Engineer: The site on this bacterial HTH cro/C1-type domain-containing protein sets exposed hydrocarbon beside acidic side chains, so a binder must cover greasy surface while accommodating charge. The binder is a nanobody, and numbering is sequential along each chain.

Target: MSNSSTTTDADRIDPIHPGEVLMEDFIEGFGITQNKLATAIGVPPRRINEIVHGKRGITADTAVRLAKYFGTSAELWMNLQSHYELRLERRALREQLESIVPLQSVA

Starting nanobody: EVQLVESGGGVVQPGRSLRLSCAASGFTFSRRNMHWVRQAPGKGLEWIGNINYDGTTNYNPSLKSLVTISRDDSTNTLYLQMNSLRAEDTAIYYCARELGSYNVTTDINFLGSWGKGTLVTVSS

Predicted structure:
């Protein structure tokens, strides 16, 4: 049974961008800097800065690099990004989704 | 700085109840899903359950009849109520903050910040 409450007051809270997770739980959590991270994983510092500020998503390329450096799975990062995007889209498409008839309800 | 401080542990007799608290600071508590995890002596980490920021709870099936998790967003406090305590419930109890808080994981690898824990000893 699903514990989903996709259209509750809780769904009006802005979802946490994966960049906030990266900044708070990893960069600050381990006491490193954005520049140190960028250098360590071989990406431009601008990429890290844009992710942290919510201007850029985490791609598979970035996810595998972060996973290696922090000792997480790459799937952790991809799941954070995917769940963030799904939360935004469900909220943005609420009206359009109401007009879509599920295939099972026709049968 | 994210801080999680557990309290309420101690020695308790079998069959009794105990309520643990976790005081949170350094982040917006009301936006985050929170978890309880325990570690018995000589054992690995065991996930107890969580409470999402909307109040929805999920429990380890083996423990769900014995525990209740709640939160008070006005005081930034997470609670664990444990009933009918047994000797095997002796453990260090940790609270932890979920990464992202997307309401889809019970995996302890998605827990970023941890408290230092509080010891509960169930003994006569």
């Amino acid at each position: 049974m699903s514990n989903s409450s996709t259209t509750t007051d809780a769904d009006r809270i802005d979802p946490i961008h994966p960049g906030e997770v990266l900044m708070e739980d990893f960069i600050e959590g381990f006491g490193i800097t954005q520049n140190k991270l960028a250098t360590a994983i071989g990406v431009p510092p601008r990429r890290i800065n844009e992710i942290v500020h919510g201007k850029r998503g985490i791609t598979a390329d970035t996810a595998v690099r972060l996973a290696k450096y922090f000792g997480t799975s790459a799937e952790l990062w991809m799941n954070l990004q995917s769940h963030y995007e799904l939360r935004l889209e469900r909220r943005a498409l609420r009206e359009q989704l109401e007009s879509i008839v599920p295939l099972q309800s026709v049968a | 700085e994210v801080q999680l401080v557990e309290s309420g542990g101690g020695v308790v007799q079998p069959g009794r109840s105990l309520r643990l608290s976790c005081a949170a600071s350094g982040f917006t508590f009301s936006r985050r899903n929170m978890h309880w995890v325990r570690q018995a002596p000589g054992k690995g980490l065991e996930w107890i359950g969580n409470i999402n920021y909307d109040g929805t709870t999920n429990y380890n099936p083996s423990l769900k009849s014995l525990v209740t998790i709640s939160r008070d967003d006005s005081t930034n406090t997470l609670y664990l109520q444990m009933n009918s305590l047994r000797a095997e419930d002796t453990a260090i109890y940790y609270c932890a903050r979920e990464l992202g808080s997307y309401n889809v994981t019970t995996d302890i690898n998605f827990l970023g910040s941890w408290g230092k824990g509080t010891l509960v000893t169930v003994s006569s």

Analyst: All structures and binding changes here come from computer predictions, with nothing measured.

Engineer: Binder Tyr102, in CDR3, lies against target Ile16, Leu80, His83 and Tyr84 and hydrogen-bonds to the Ile16 backbone. Would mutating tyrosine 102 to histidine make binding worse or better?

Analyst: Worse, by prediction. No reliable bound arrangement emerges. Histidine may still demand room for a ring without reproducing tyrosine's contacts.

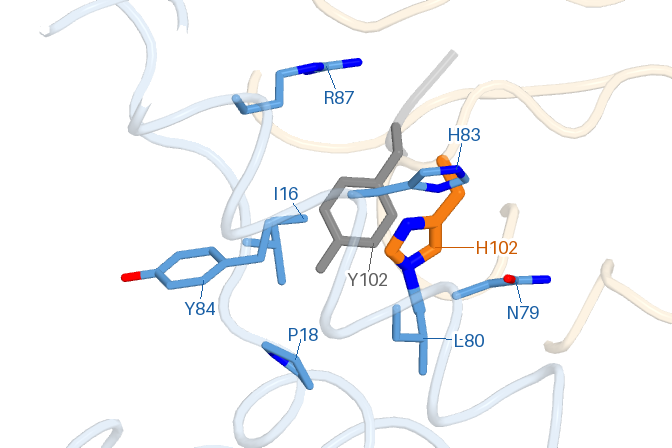
Tyrosine 102 to histidine, with the old side chain gray, the new one orange and target residues, including Ile16, Leu80 and His83, blue. These views use one predicted model apiece and draw its polar contacts as dashes; some don't hold up in repeat predictions, and the text doesn't count them.

Engineer: Binder Leu99, in CDR3, rests on target Val21, Asp25 and Leu76. Does leucine 99 to asparagine make the nanobody stick better?

Analyst: No, predicted binding is weaker, and the placement is uncertain. A polar amide probably suits the target's valine and leucine poorly.

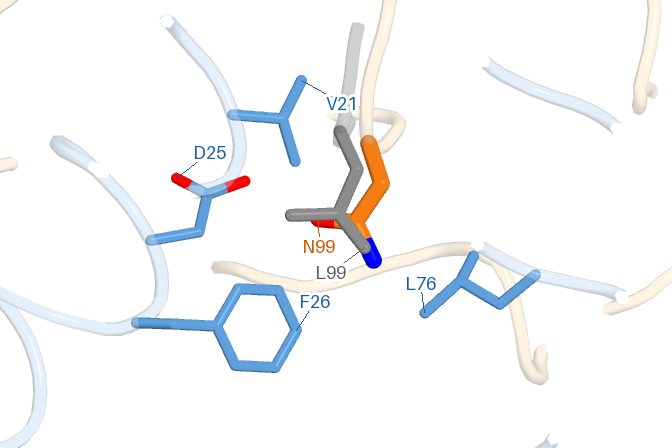
Leucine 99 to asparagine, beside target Val21, Asp25, Phe26 and Leu76.

Engineer: At that same contact, how does predicted affinity respond to leucine 99 to threonine?

Analyst: It falls, with no dependable pose. Threonine may be too short and polar to fill leucine's place.

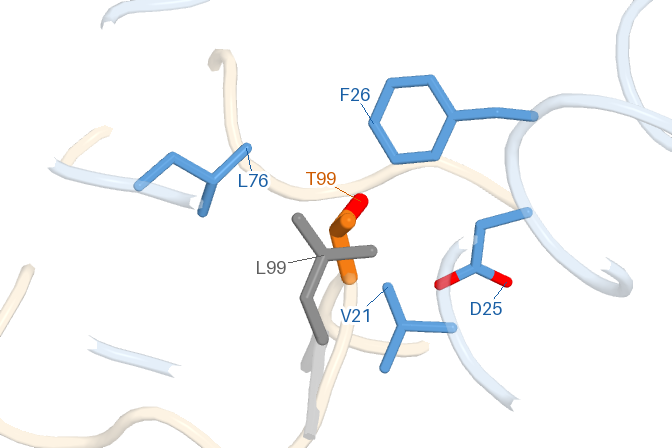
Leucine 99 to threonine, beside target Val21, Asp25, Phe26 and Leu76.

Engineer: Were the binder to carry tyrosine 102 to glycine, removing the ring that meets target Ile16, Leu80, His83 and Tyr84, how would it fare?

Analyst: Far better in the predictions, making this the best design so far. Gly102 only grazes target His83, and binder Val104 loses its packing there. However, binder Ser101 now lies against target Ile16 and hydrogen-bonds to its backbone, while binder Arg31 gains contact with target Ile13. Glycine plausibly lets the loop settle differently. It is carried forward.

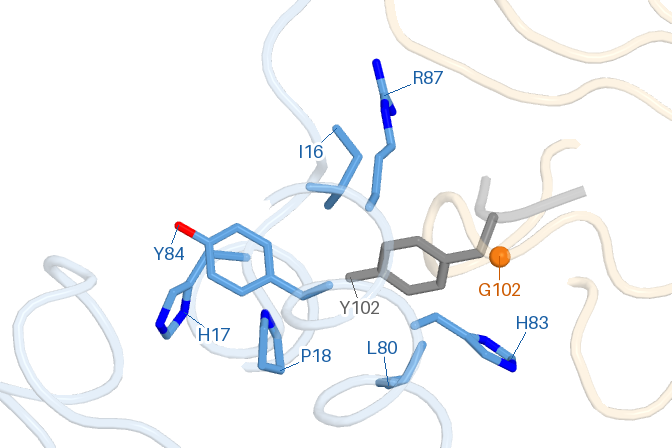
Tyrosine 102 to glycine, near target Ile16, Leu80, His83 and Tyr84.

Engineer: Is glycine 102 to arginine, at that light contact with target His83, an improvement or a regression?

Analyst: A large predicted regression, without a convincing complex. A long, charged side chain probably disrupts the loop arrangement that glycine allows.

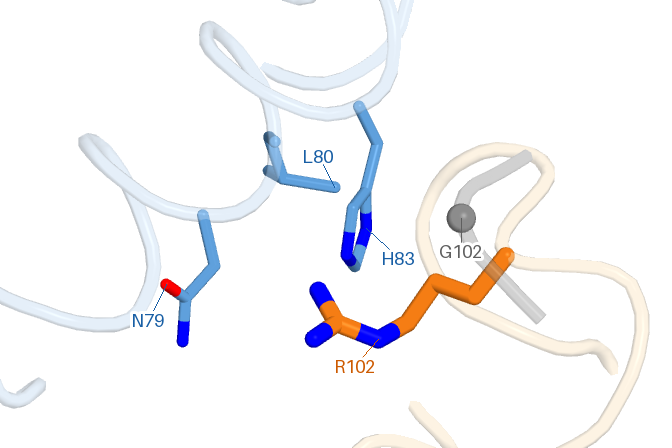
Glycine 102 to arginine, near target Asn79, Leu80 and His83.

Engineer: Binder Gly100, in CDR3, brushes target Ile16, Val21 and Leu80. True or false: glycine 100 to valine weakens binding.

Analyst: True, modelled binding is far weaker, and the new contacts are uncertain. Although the surroundings are hydrophobic, there may be no space for a side chain.

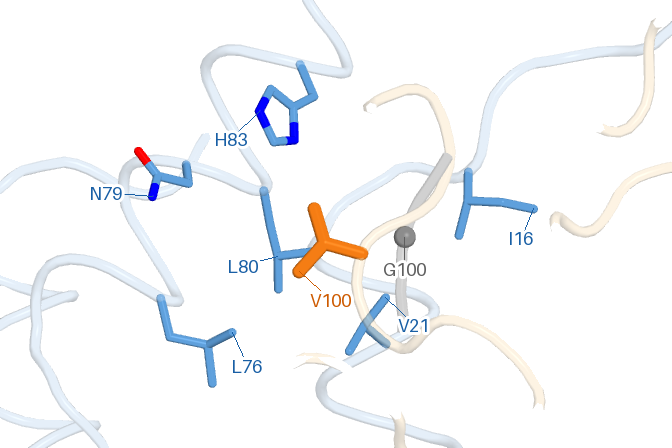
Glycine 100 to valine, laid onto the earlier design's pose, near target Ile16, Val21 and Leu80.

Engineer: Binder Arg31, in CDR1, touches target Ile13 and Ile16, hydrogen-bonds to the Pro15 backbone and forms a salt bridge with Glu20. Would arginine 31 to lysine be worse or better?

Analyst: Far worse, as computed, with no trustworthy placement. Lysine keeps the charge, which suggests that arginine's flat guanidinium group, with its several hydrogen-bond donors, matters too.

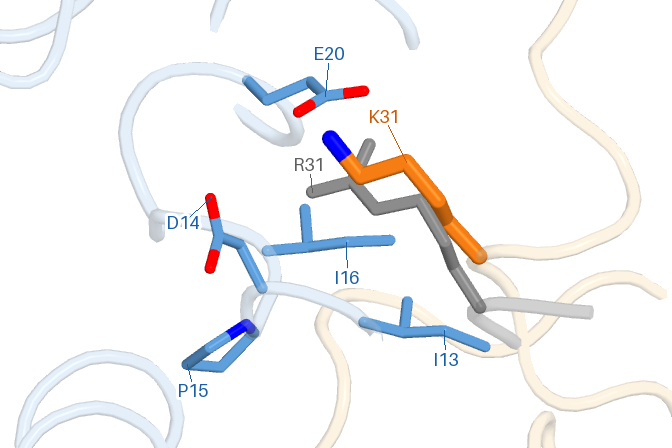
Arginine 31 to lysine, with target Ile13, Pro15, Ile16 and Glu20.

Engineer: Does leucine 99 to tryptophan improve the binder's hold at target Val21, Asp25 and Leu76?

Analyst: No, predicted binding is much worse, and the pose is unresolved. Together with asparagine and threonine, this suggests the position needs both leucine's greasiness and its size.

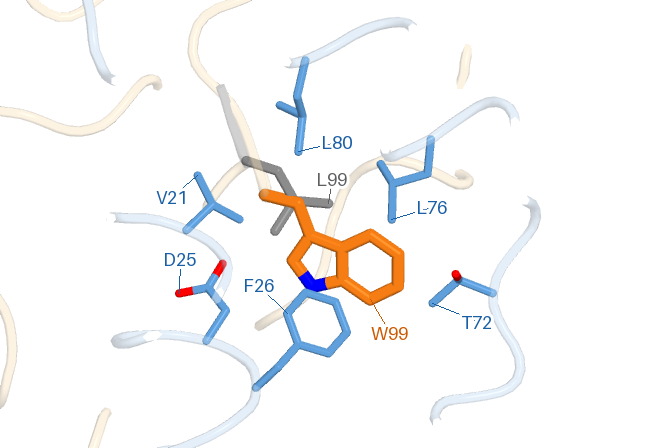
Leucine 99 to tryptophan, among target Val21, Asp25, Phe26 and Leu76.

Engineer: Binder Tyr53, in CDR2, leans on target Ile13 and Arg87 and hydrogen-bonds to the latter. Describe the effect of tyrosine 53 to histidine.

Analyst: Predicted affinity falls steeply, leaving no clear binding geometry. The smaller ring probably cannot supply both the packing and the reach of tyrosine's hydroxyl.

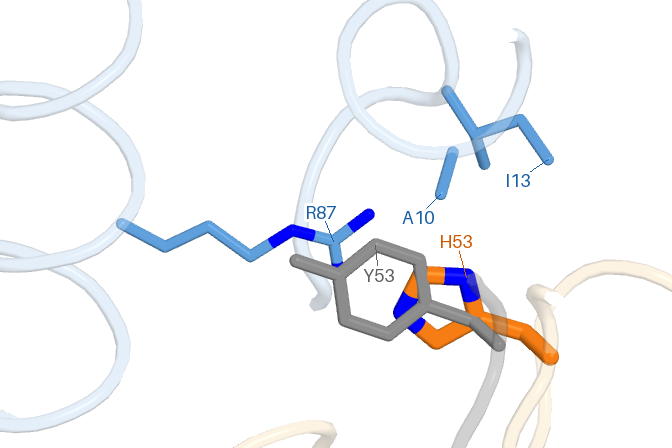
Tyrosine 53 to histidine, with target Ala10, Ile13 and Arg87.

Engineer: Binder Asn109, in CDR3, just reaches target Leu76. How would asparagine 109 to tryptophan fare against the best design so far?

Analyst: It is expected to bind far worse, and it cannot be placed reliably. Losing so faint a contact hardly explains that, though the rigid indole may be difficult to accommodate.

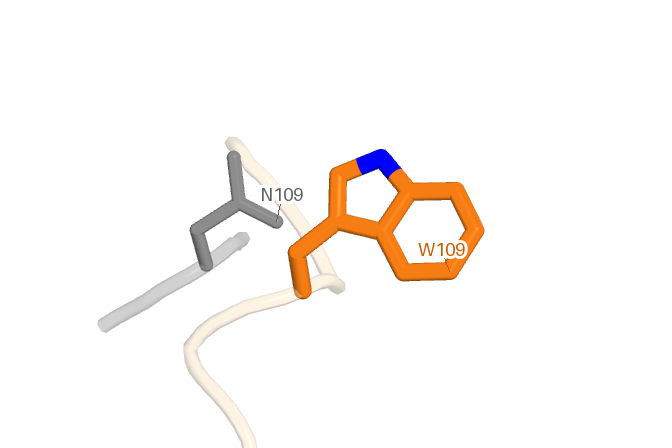
Asparagine 109 to tryptophan, with no target residue close enough to be drawn.

Engineer: In the best design so far, binder Arg32 in CDR1 sits against target Ile16. Is arginine 32 to phenylalanine an improvement or a regression?

Analyst: A predicted regression. Phenylalanine also meets Ile16, so the contacts do not explain it. Losing positive charge near target Glu24 and Asp25 is one possible cause.

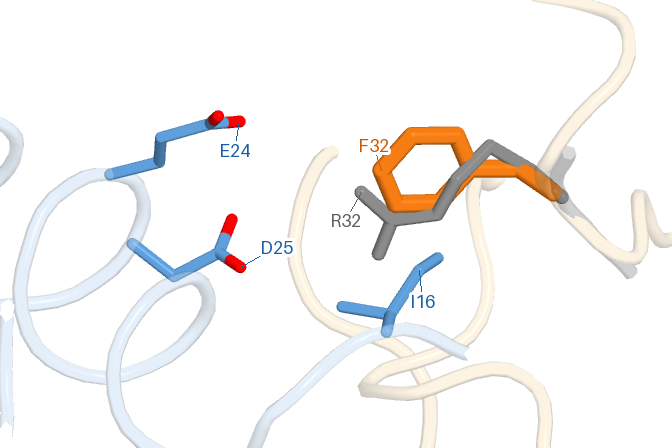
Arginine 32 to phenylalanine, near target Ile16, Glu24 and Asp25.

Engineer: True or false: arginine 31 to tyrosine, replacing the binder's link to target Ile13, Pro15, Ile16 and Glu20, weakens binding.

Analyst: True, computed binding is much weaker, with no credible pose. Tyrosine offers a flat surface but cannot form the salt bridge, which probably contributes.

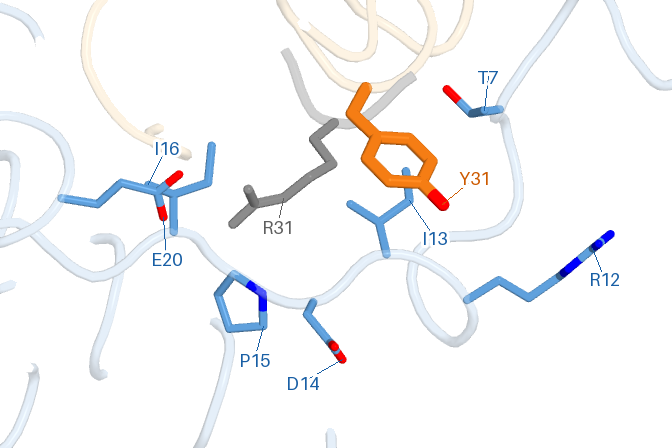
Arginine 31 to tyrosine, with target Ile13, Pro15, Ile16 and Glu20.

Engineer: Would glycine 100 to tyrosine, where the binder skims target Ile16, Val21 and Leu80, be worse or better?

Analyst: Far worse, by prediction, and the arrangement is again uncertain. As with valine, the loop seems to need glycine's small size or backbone freedom.

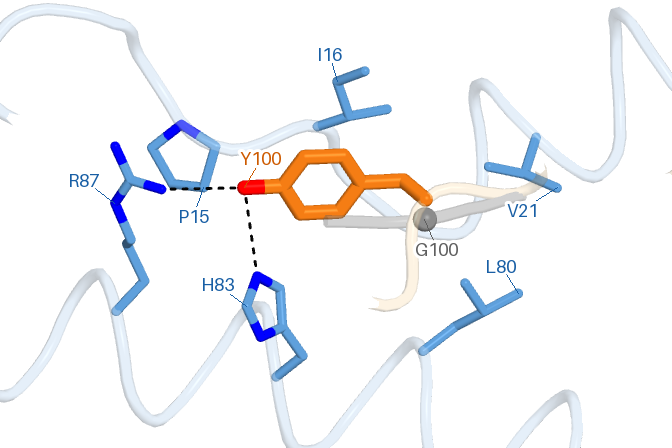
Glycine 100 to tyrosine, near target Ile16, Val21, Leu80 and His83.

Engineer: Does arginine 31 to asparagine, changing the partner of target Glu20 and the Pro15 backbone, make the binder stick better?

Analyst: No, modelled binding is far worse, with no settled placement. Asparagine is short and neutral. With lysine and tyrosine also losing, arginine's combination of reach, charge and hydrogen bonding appears important.

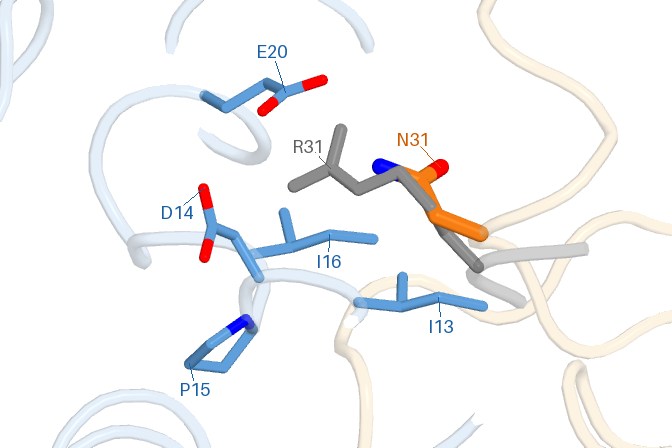
Arginine 31 to asparagine, with target Ile13, Pro15, Ile16 and Glu20.

Engineer: Binder Ser30, in CDR1, makes glancing contact with target Ile13. How does predicted affinity change with serine 30 to phenylalanine?

Analyst: It rises, and this becomes the best design so far. The ring packs against Ile13, probably covering hydrocarbon that serine leaves exposed. Phe30 is carried forward with Gly102.

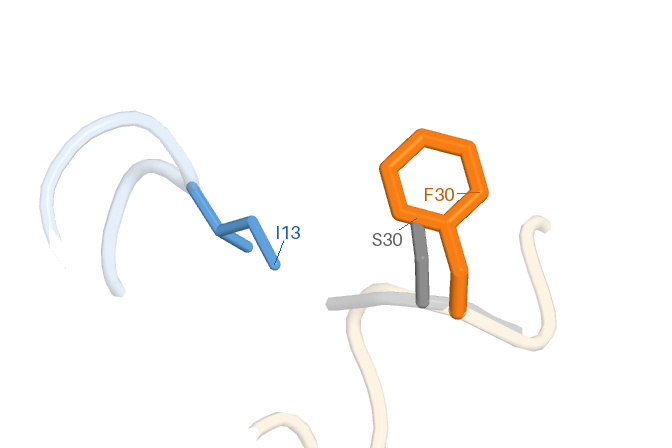
Serine 30 to phenylalanine, beside target Ile13.

Engineer: Were that binder to carry asparagine 109 to glutamate, at the faint contact with target Leu76, how would it fare?

Analyst: Better, in the predictions, so the mutation stays. Glu109 hydrogen-bonds to both the backbone and side chain of target Ser73 and rests against Leu76. Its flexible stem likely supplies packing while delivering a carboxylate to hydrogen-bond donors, which tryptophan cannot do.

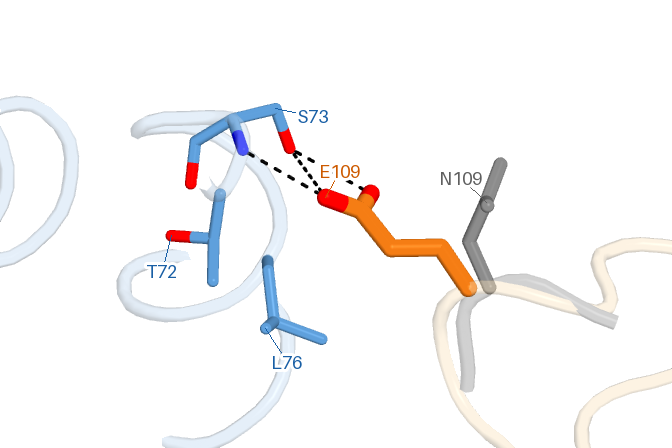
Asparagine 109 to glutamate, with target Thr72, Ser73 and Leu76.

Engineer: Which design is best overall?

Analyst: The one combining serine 30 to phenylalanine, tyrosine 102 to glycine and asparagine 109 to glutamate. It is predicted to bind far better than the start, with a confidently modelled interface.

Final nanobody: EVQLVESGGGVVQPGRSLRLSCAASGFTFFRRNMHWVRQAPGKGLEWIGNINYDGTTNYNPSLKSLVTISRDDSTNTLYLQMNSLRAEDTAIYYCARELGSGNVTTDIEFLGSWGKGTLVTVSS

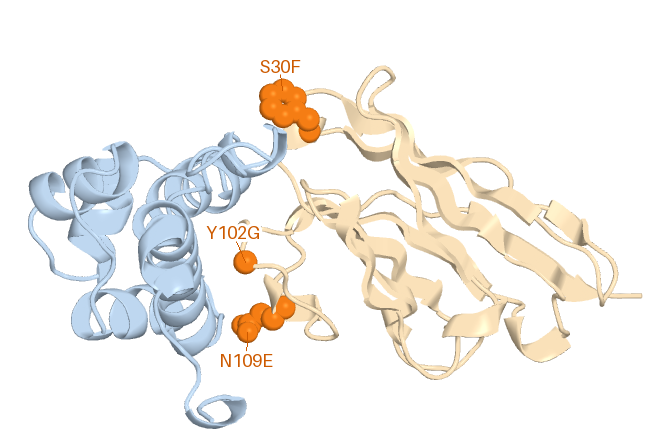
The whole final complex, with the target pale blue, the binder pale orange and side chains that differ from the start as orange spheres.

Engineer: What does this target want from a binder?

Analyst: The predictions favor hydrophobic side chains of matching size: binder Leu99 against target Val21 and Leu76, and aromatic rings at binder positions 30 and 53 against target Ile13. They also favor well-placed polar partners: binder Arg31 for target Glu20, Tyr53 for target Arg87 and Glu109 for target Ser73. Arginine is preferred to phenylalanine at binder position 32.

In the final model, binder Arg97 pairs with target Glu24 and Asp25, binder Ser101 hydrogen-bonds to target Arg87 and the Ile16 backbone, and binder Phe110 covers target Leu76, Asn79, Leu80 and His83, though no variant tests these positions.

Glycine is favored at binder positions 100 and 102, apparently to let CDR3 fit closely. The predictions argue against adding bulk there, making position 99 polar or oversized, shortening Tyr53 to histidine, putting tryptophan at 109, or replacing Arg31, even with the similarly charged lysine.